# Reviewing mutations in a minibinder for HrcA

The target was the bacterial heat-inducible transcription repressor HrcA.

Target sequence: MEIGLTDRQIKLLEAIIREYSESSEPVGSKTVVAKYSIKASPATIRNEMAALLEDGFLEMMHTSSGRIPTARAFKYFIEQIMEEDELPVLQEVAVKQRLWPQRFEFEKLLRNAVLSLSETTRNMALALTEDGFITHAGSVHMLDNTEFLDIDVTRSALNLADSFDDLVRIFTNLSKDGDVNVAVGEEIAYPNMEQAALVFSKFRSGNKVGYISVLGPSRMKYSFVVPSVRYTKNLLEEFSGNW

Starting binder: ERRDERRRFFERADMLMDAMFELLKAIDRSTEGAGRREKRKRLRALSDEFDDLMRELSEDDRRRRR

In silico complex, binder last:
């Protein structure tokens, strides 16, 4: 039986995710009370945070008294709470401008899509086609996030970026038709990805079938990254040449 | 004829892309205010027009299934 959250618990979880995503620091009840308008006493908020912890939506950092959202919390947020951002027209046009000149050669188109997606999301972007082409960009963006300063995490991410077989397995196991898919933490089913997330979509551009994706910390701004991946996927499909 | 229609569609798409590029440059040179906001609205209109054109091409390709 799935655990249902009360309206107060949903507002609390949203506040914790927004705070954690911006600060990258464990979130305490005092911060929630001070910065977010939740109709409850501080004692009630502490009790509700304890309930979220027990229910697997929060976890404790070993060296801190605060709480961080779990993969379950991020999945719930993405599926039940989040509203997608409207992409700025300047960004949409910039992506069009980057991709339109490349419409005559698919590998150039895909490489530029990956470059554009990496630049706009400030994460590593990855793409492949089922016929064996693989490309990525923006691996340096991992160094802007503390989650990837652990060398084992960064090594795993780079190994994944170079592994056609591992990426195809992950994408095909998790893909749903027509949707942007999100795998958080252990859902990626790859070593050392517990604090990472993969946002991806399948594209069909003429006879080219493949995946376009973003890899970054599990606290990434999904409300922006999800529509960014979708927009890029849509352009890849629209800008198909006679391939 | 079919090739000519596709050429005309892509020529229109190129014209819209050029217009968007010029407008984007004008926005980059603009100071904050009503003028910049108006240019941004125009840019949205051009981008939507481009999307409509791409949709027309896609629908036309589907109609030739016979």
């Amino acid at each position: 039986m799935e655990i249902g959250l009360t309206d107060r618990q949903i507002k609390l979880l949203e506040a914790i995710i927004r705070e954690y995503s911006e600060s990258s620091e464990p979130v305490g009840s005092k911060t929630v009370v001070a910065k977010y308008s939740i109709k409850a006493s501080p004692a009630t908020i502490r009790n509700e945070m304890a309930a979220l912890l027990e229910d697997g939506f929060l976890e404790m950092m070993h060296t801190s008294s605060g709480r961080i959202p779990t993969a379950r919390a991020f999945k719930y947020f993405i599926e039940q709470i989040m509203e997608e951002d409207e992409l700025p027209v300047l960004q949409e046009v910039a992506v069009k401008q980057r991709l339109w000149p490349q419409r005559f050669e698919f590998e150039k188109l895909l490489r530029n899509a990956v470059l554009s997606l990496s630049e706009t999301t400030r994460n590593m972007a990855l793409a492949l086609t089922e016929d064996g082409f693989i490309t990525h960009a923006g691996s340096v963006h991992m160094l802007d996030n503390t989650e990837f300063l652990d060398i084992d995490v960064t090594r795993s991410a780079l190994n994944l970026a170079d592994s056609f077989d591992d990426l195809v397995r992950i994408f095909t196991n998790l893909s749903k038709d027509g949707d942007v898919n999100v795998a958080v933490g252990e859902e990626i089913a790859y070593p050392n990805m517990e604090q990472a997330a993969l946002v991806f979509s399948k594209f069909r551009s003429g006879n080219k079938v493949g995946y376009i994706s973003v890899l970054g910390p599990s606290r990434m701004k999904y409300s922006f990254v999800v529509p960014s991946v979708r927009y890029t996927k849509n352009l890849l499909e629209e800008f198909s040449g006679n391939w | 004829e079919r090739r000519d229609e596709r050429r005309r569609f892509f020529e229109r798409a190129d014209m819209l892309m050029d217009a968007m590029f010029e407008l984007l440059k004008a926005i980059d040179r603009s100071t904050e205010g009503a003028g910049r906001r108006e240019k941004r609205k125009r840019l949205r209109a051009l981008s939507d027009e481009f999307d409509d054109l791409m949709r027309e091409l896609s629908e036309d390709d589907r109609r030739r299934r016979r």

All structures and binding effects here, however plausible, were computed rather than measured.

## D14->T, L24->T, R44->N, F50->I

Should the binder carry D14->T, L24->T, R44->N and F50->I, its affinity was predicted to fall sharply. No reliable pose emerged. In the starting binder, D14 and R44 formed salt bridges with target R103 and E92, L24 lay against target V93, and F50 against target K96, W100 and F239. Removing two charges while shrinking two hydrophobic side chains probably cost too much.

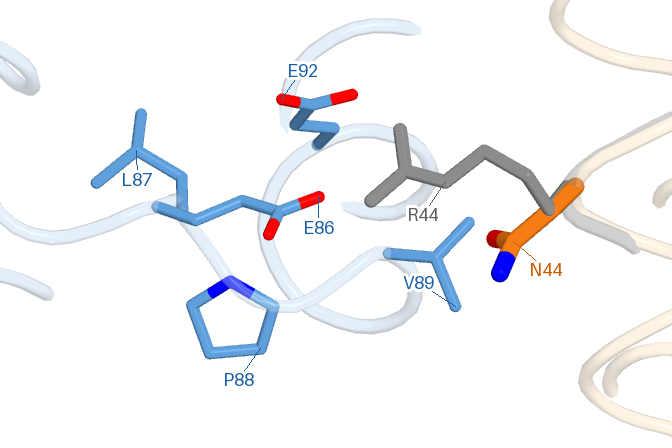
R44->N, laid onto the earlier pose near target L87, V89 and E92, with the old side chain gray, the new one orange and target residues blue. Dashes in these pictures mark polar contacts in a single prediction; only those that persist from model to model count as bonds in the text.

## R6->Y, F10->H, L43->T, R44->L

R6->Y, F10->H, L43->T and R44->L on the target: a large predicted impairment. The mutant could not be placed with confidence. Binder R6 had only grazed the target, but F10 had covered target W100, and L43 target V89 and V93. More polar replacements likely suited those surfaces poorly, and leucine could not reproduce R44's salt bridge.

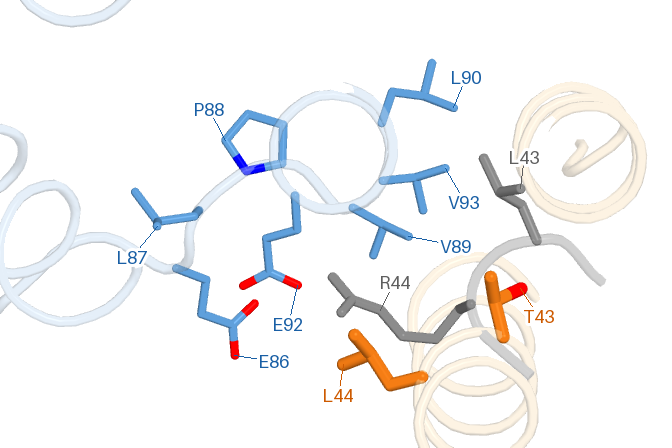
R44->L and L43->T beside target V89, E92 and V93.

## F10->E, R40->F, D51->F

With F10->E, R40->F and D51->F swapped in, the binder ended up much weaker in the prediction. E10 gave up packing on target W100 for a salt bridge with target R103. F51 lay against target E238 but lost the aspartate's bridge to target K96. F40 reached target L90 as well as V89, while binder I27 lost L90. The new contacts apparently did not repay the old.

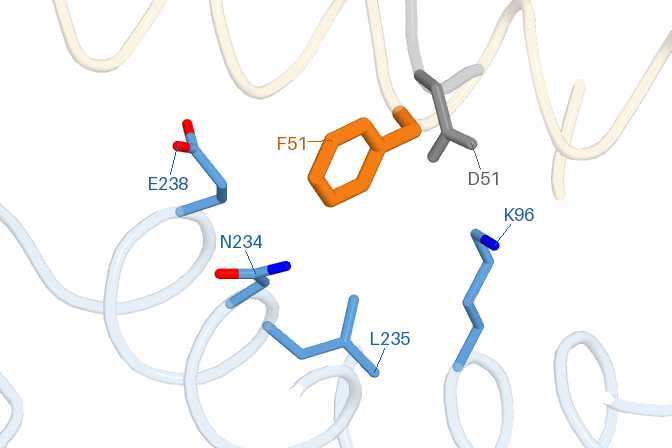
D51->F near target K96 and E238.

## F21->T, R40->F, S47->N

F21->T, R40->F and S47->N were evaluated together, and this mutant was expected to bind about as strongly as the best design so far, still the starting binder. T21 hydrogen-bonded to target Q97 where phenylalanine had packed, and F40 touched target L90 instead of V89. N47 kept serine's hydrogen bond to target K96, added one to E92 and packed against V89 and V93. Losses elsewhere, including binder M17's backbone hydrogen bond to target Q97, may have offset these gains. The mutations were not kept.

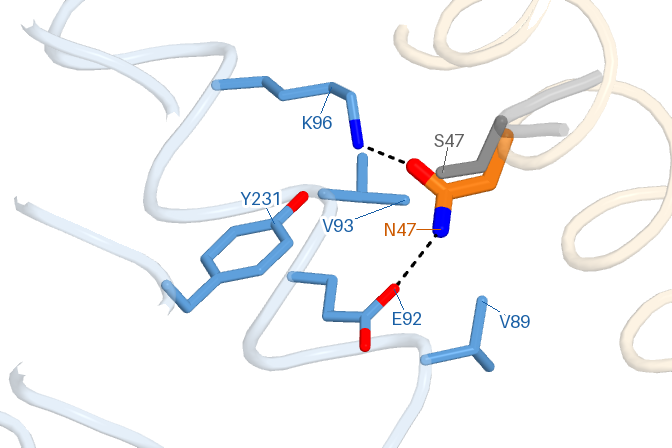
S47->N among target V89, E92, V93 and K96.

## A13->M, M20->L, S47->Q, F50->W

A13->M, M20->L, S47->Q and F50->W made predicted binding far weaker. The complex had no trustworthy arrangement. Binder A13 and F50 had both touched target W100, while M20 and S47 both met target K96. Enlarging three of these side chains may have crowded the site.

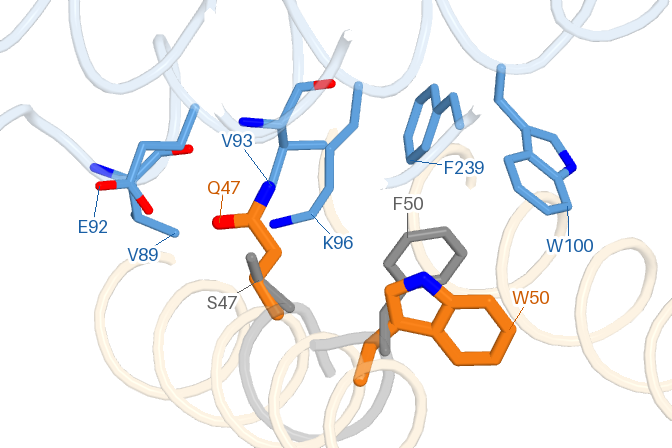
F50->W and S47->Q, laid onto the earlier pose near target K96, W100 and F239.

## F21->L, R44->K, F50->Q, M54->F

Given F21->L, R44->K, F50->Q and M54->F, the binder's affinity was expected to fall. L21 still touched target Q97. K44 preserved the bridge to target E92 but lost the hydrogen bond to L87's backbone. Q50 hydrogen-bonded to target K96, abandoning the packing on W100 and F239. F54 reached both of those rings, which may have partly compensated, though binder F10 also slipped off target W100.

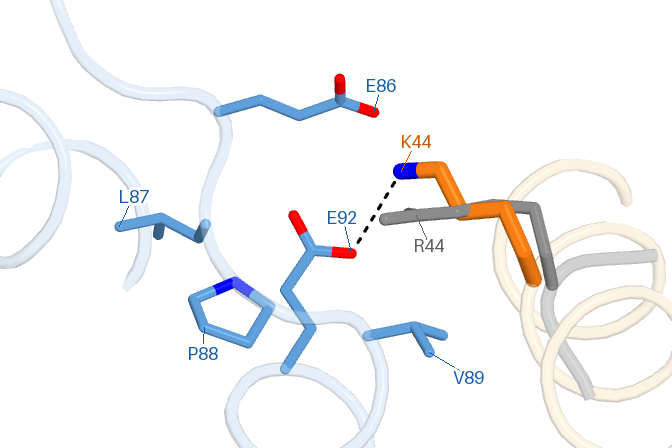
R44->K near target L87, V89 and E92.

## F10->K, A13->T, L24->I, R44->E

F10->K, A13->T, L24->I and R44->E against HrcA: probably a severe impairment, by prediction. No dependable pose was found. Glutamate at binder position 44 would face its former partner, target E92, with a like charge, and K10 would replace a ring beside target W100 with a positive charge. The branched T13 and I24 also tend to suit helices less well.

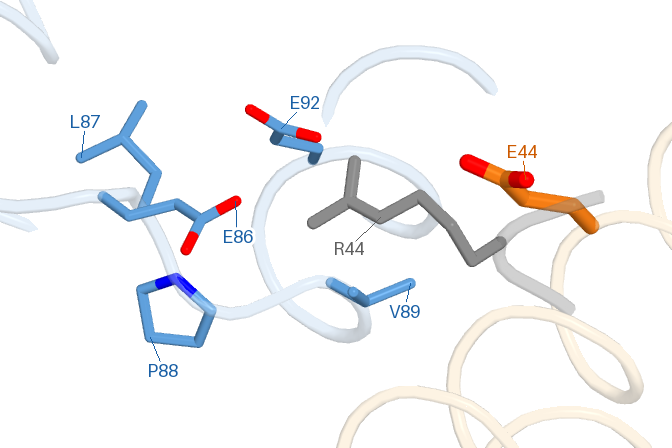
R44->E beside target V89 and E92.

## A13->G, F21->S, M54->I

Swapping in A13->G, F21->S and M54->I left a much weaker binder in the model. G13 made a backbone hydrogen bond to target W100, S21 hydrogen-bonded to target Q97, and I54 still packed against W100. However, the pose shifted: binder F10 moved from target W100 to F104, and binder M20 left target V93. That lost packing may have outweighed the new polar contacts.

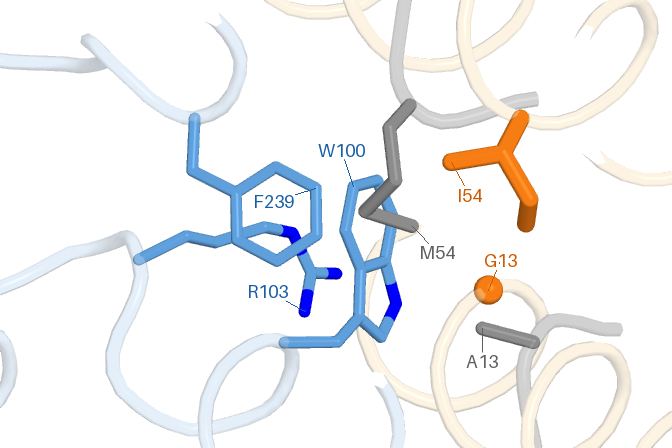
M54->I and A13->G near target W100, R103 and F239, with the old binder laid onto the new pose.

## M17->Y, R40->H, L43->Q, R44->H

The mutant with M17->Y, R40->H, L43->Q and R44->H was computed to bind far more weakly than the best design so far. Its position on the target was unresolved. Binder M17 had fitted against target K96, Q97 and W100, where a rigid ring might not. The other mutations altered three side chains resting on target V89 and probably removed the bridge to E92.

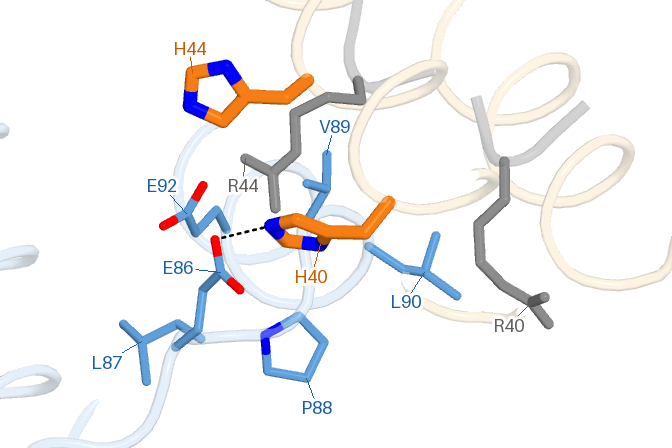
R44->H and R40->H near target V89, L90 and E92.

## A13->G, F21->R, S47->N, D61->A

A13->G, F21->R, S47->N and D61->A made predicted binding stronger. R21 hydrogen-bonded to target Q97, and N47 again bonded to target E92 and K96 while packing against V89 and V93. G13 only brushed target W100, and position 61 had no lasting contact before or after. Elsewhere, binder R6, F10 and L43 gained target W243, F104 and L90, respectively. The broader interface plausibly helped, though no mutation could be credited alone. All four were carried forward as the best design so far.

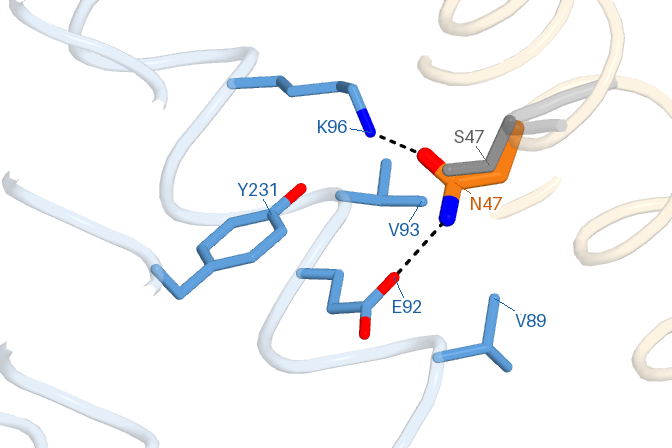
S47->N with target V89, E92, V93 and K96.

## D14->I, M20->N, R65->L

Should the binder take on D14->I, M20->N and R65->L, its affinity was predicted to drop steeply. I14 lost both the hydrogen bond to target W100 and the bridge to R103. N20 hardly reached target V93, which binder L24 also left, and L65 lost arginine's hydrogen bond to the backbone of target N242. Each mutation seemed to remove a contact without replacing it.

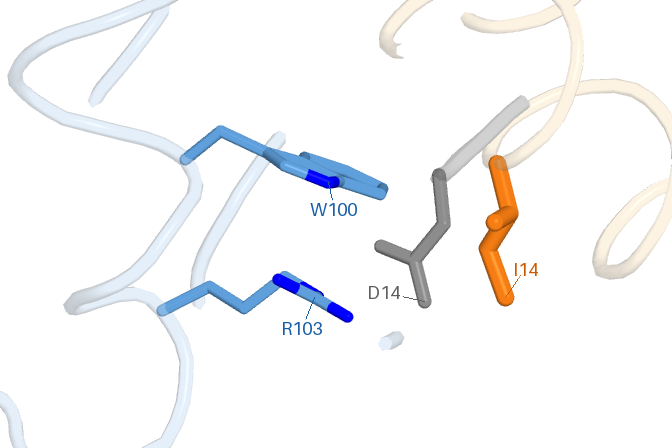
D14->I beside target W100 and R103.

## L24->M, F50->L, D51->E, L57->Q

L24->M, F50->L, D51->E and L57->Q on the target: a predicted impairment. M24 spread from target V93 onto L90 and A94, and E51 kept the bridge to target K96. But L50 no longer reached target F239, and Q57 left target W243, as did binder R6 and F10. Thinner packing on these target rings was the likely cost.

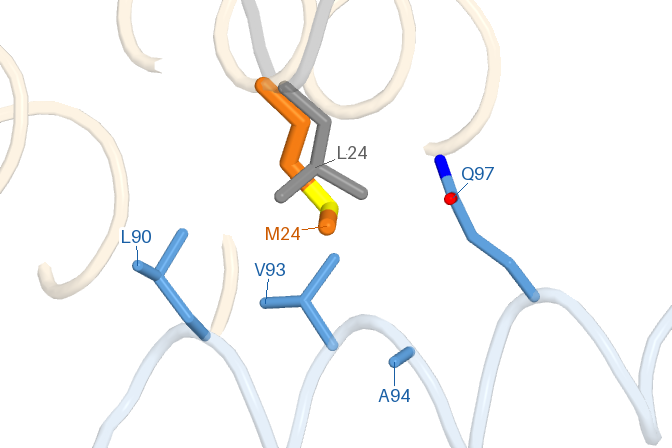
L24->M near target L90, V93 and A94.

## M17->Q, F50->L, D51->T

Once M17->Q, F50->L and D51->T were swapped in, the binder was modelled as far weaker. Q17 lost methionine's packing on target K96 and its backbone hydrogen bond to Q97. L50 again fell short of target F239, and T51 offered target K96 only a neutral hydrogen bond in place of a salt bridge. Together they appeared to loosen the middle of the interface.

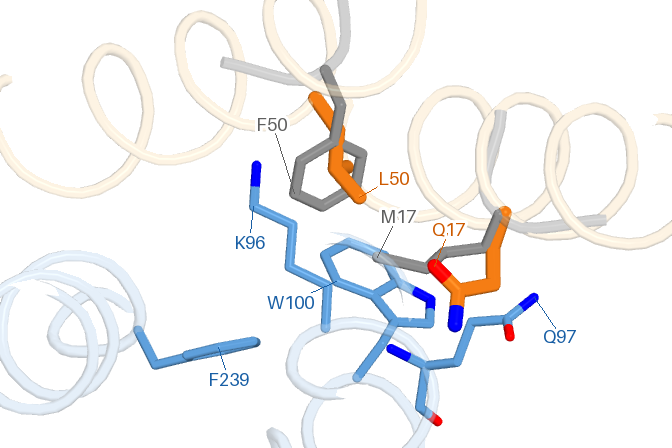
M17->Q and F50->L around target K96, Q97, W100 and F239.

## D14->K, M17->L, R40->Q

Evaluated next, D14->K, M17->L and R40->Q gave much weaker predicted binding than the best design so far. K14 lost aspartate's bonds to target W100 and R103 and may have repelled that arginine. L17 still covered target W100 but no longer packed against K96 or Q97. Q40, like the arginine before it, only skimmed target V89 and L90.

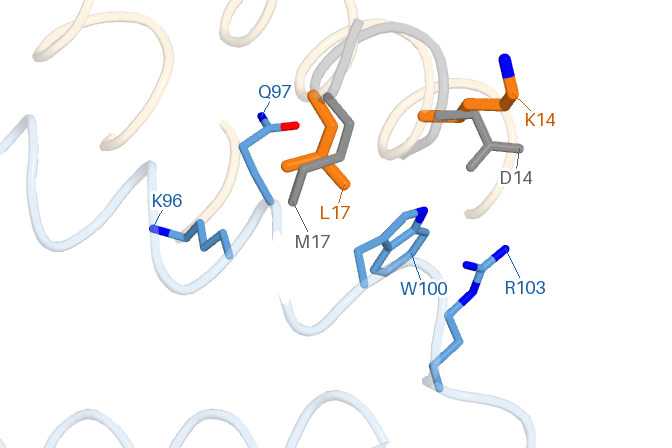
M17->L and D14->K near target K96, Q97, W100 and R103.

## L43->S, F50->L, L57->V

L43->S, F50->L and L57->V made computed binding much weaker. The pose shifted. S43 retained target V89 but lost L90 and V93, L50 merely grazed target K96, and V57 met target W100 instead of W243. Shrinking three hydrophobic side chains on the binder's second helix probably left too little to hold it in place.

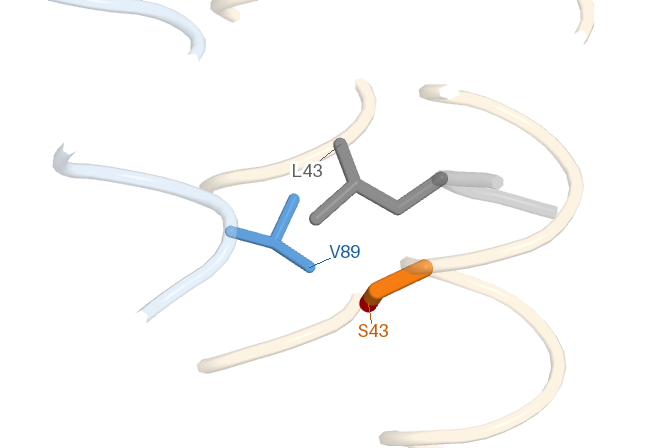
L43->S beside target V89, with the old binder laid onto the new pose.

## R40->F, M54->V, S58->N

With R40->F, M54->V and S58->N, the binder's affinity was predicted to rise. F40 packed against target V89 and L90, although binder L43 lost L90. V54 kept only F239 of the target rings methionine had touched. Where serine had made no lasting contact, N58 hydrogen-bonded to target W243 and the backbone of E238, and binder A61 also settled against W243. Better anchoring at both ends may explain the gain. These three mutations joined the best design so far.

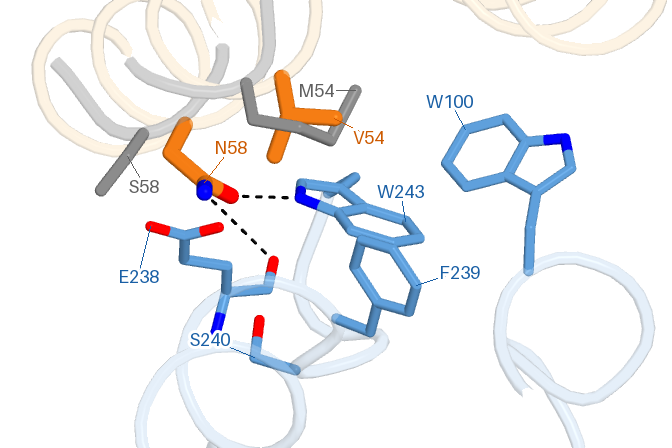
M54->V and S58->N near target E238, F239 and W243.

## F10->V, N47->Q, D51->E, L57->K

F10->V, N47->Q, D51->E and L57->K on the target: a heavy predicted impairment. No convincing pose remained. Binder F10 had spanned target W100, F104 and W243, probably beyond valine's reach, and K57 put a charge where leucine had covered W243. The longer Q47 and E51 may also have disturbed the bonds to target K96.

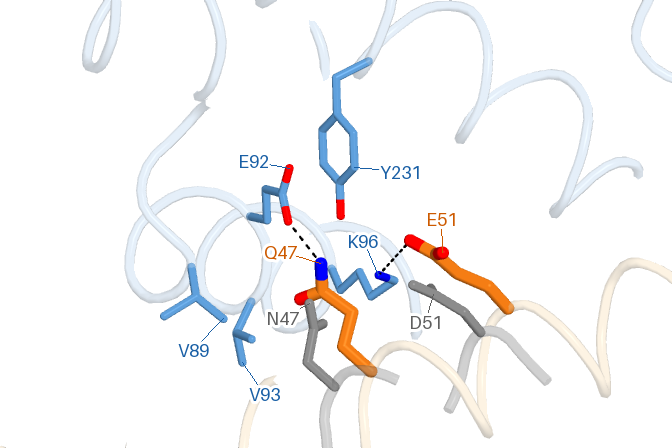
N47->Q and D51->E near target E92, V93 and K96.

## The best design and what HrcA favored

The best design overall combined A13->G, F21->R, R40->F, S47->N, M54->V, S58->N and D61->A. It had a confidently modelled interface and was predicted to bind better than the starting binder.

Final binder: ERRDERRRFFERGDMLMDAMRELLKAIDRSTEGAGRREKFKRLRALNDEFDDLVRELNEDARRRRR

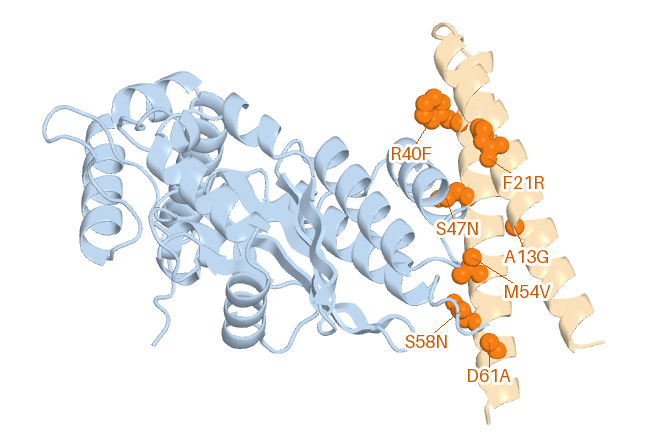
The final complex, with the target pale blue, the binder pale orange and side chains that differ from the start as orange spheres.

Because mutations always came in groups, preferences at single positions remained inferences. The predictions favored hydrophobic cover for the target's rings: binder F10 against W100, F104 and W243, F50 against K96, W100 and F239, and L57 against W243. They also favored a flexible M17 across target K96, Q97 and W100, and nonpolar M20, L24 and L43 around target V93. Phenylalanine at binder position 40 covered target V89 and L90, but it appeared in a loss and a tie as well as a gain.

Among polar contacts, the predictions favored aspartates at binder positions 14 and 51, facing target R103 and K96. The improved designs added hydrogen bonds from binder R21 to target Q97, from N47 to target E92 and K96, and from N58 to target W243 and the E238 backbone.

The predictions argued against replacing either phenylalanine at binder positions 10 and 50, making 17, 43 or 57 polar, or removing the negative charge at 14 or 51. Every mutant that replaced binder R44 also fared worse, although that residue was not among the final contacts. New polar bonds were best added where they left the existing hydrophobic core of the interface intact.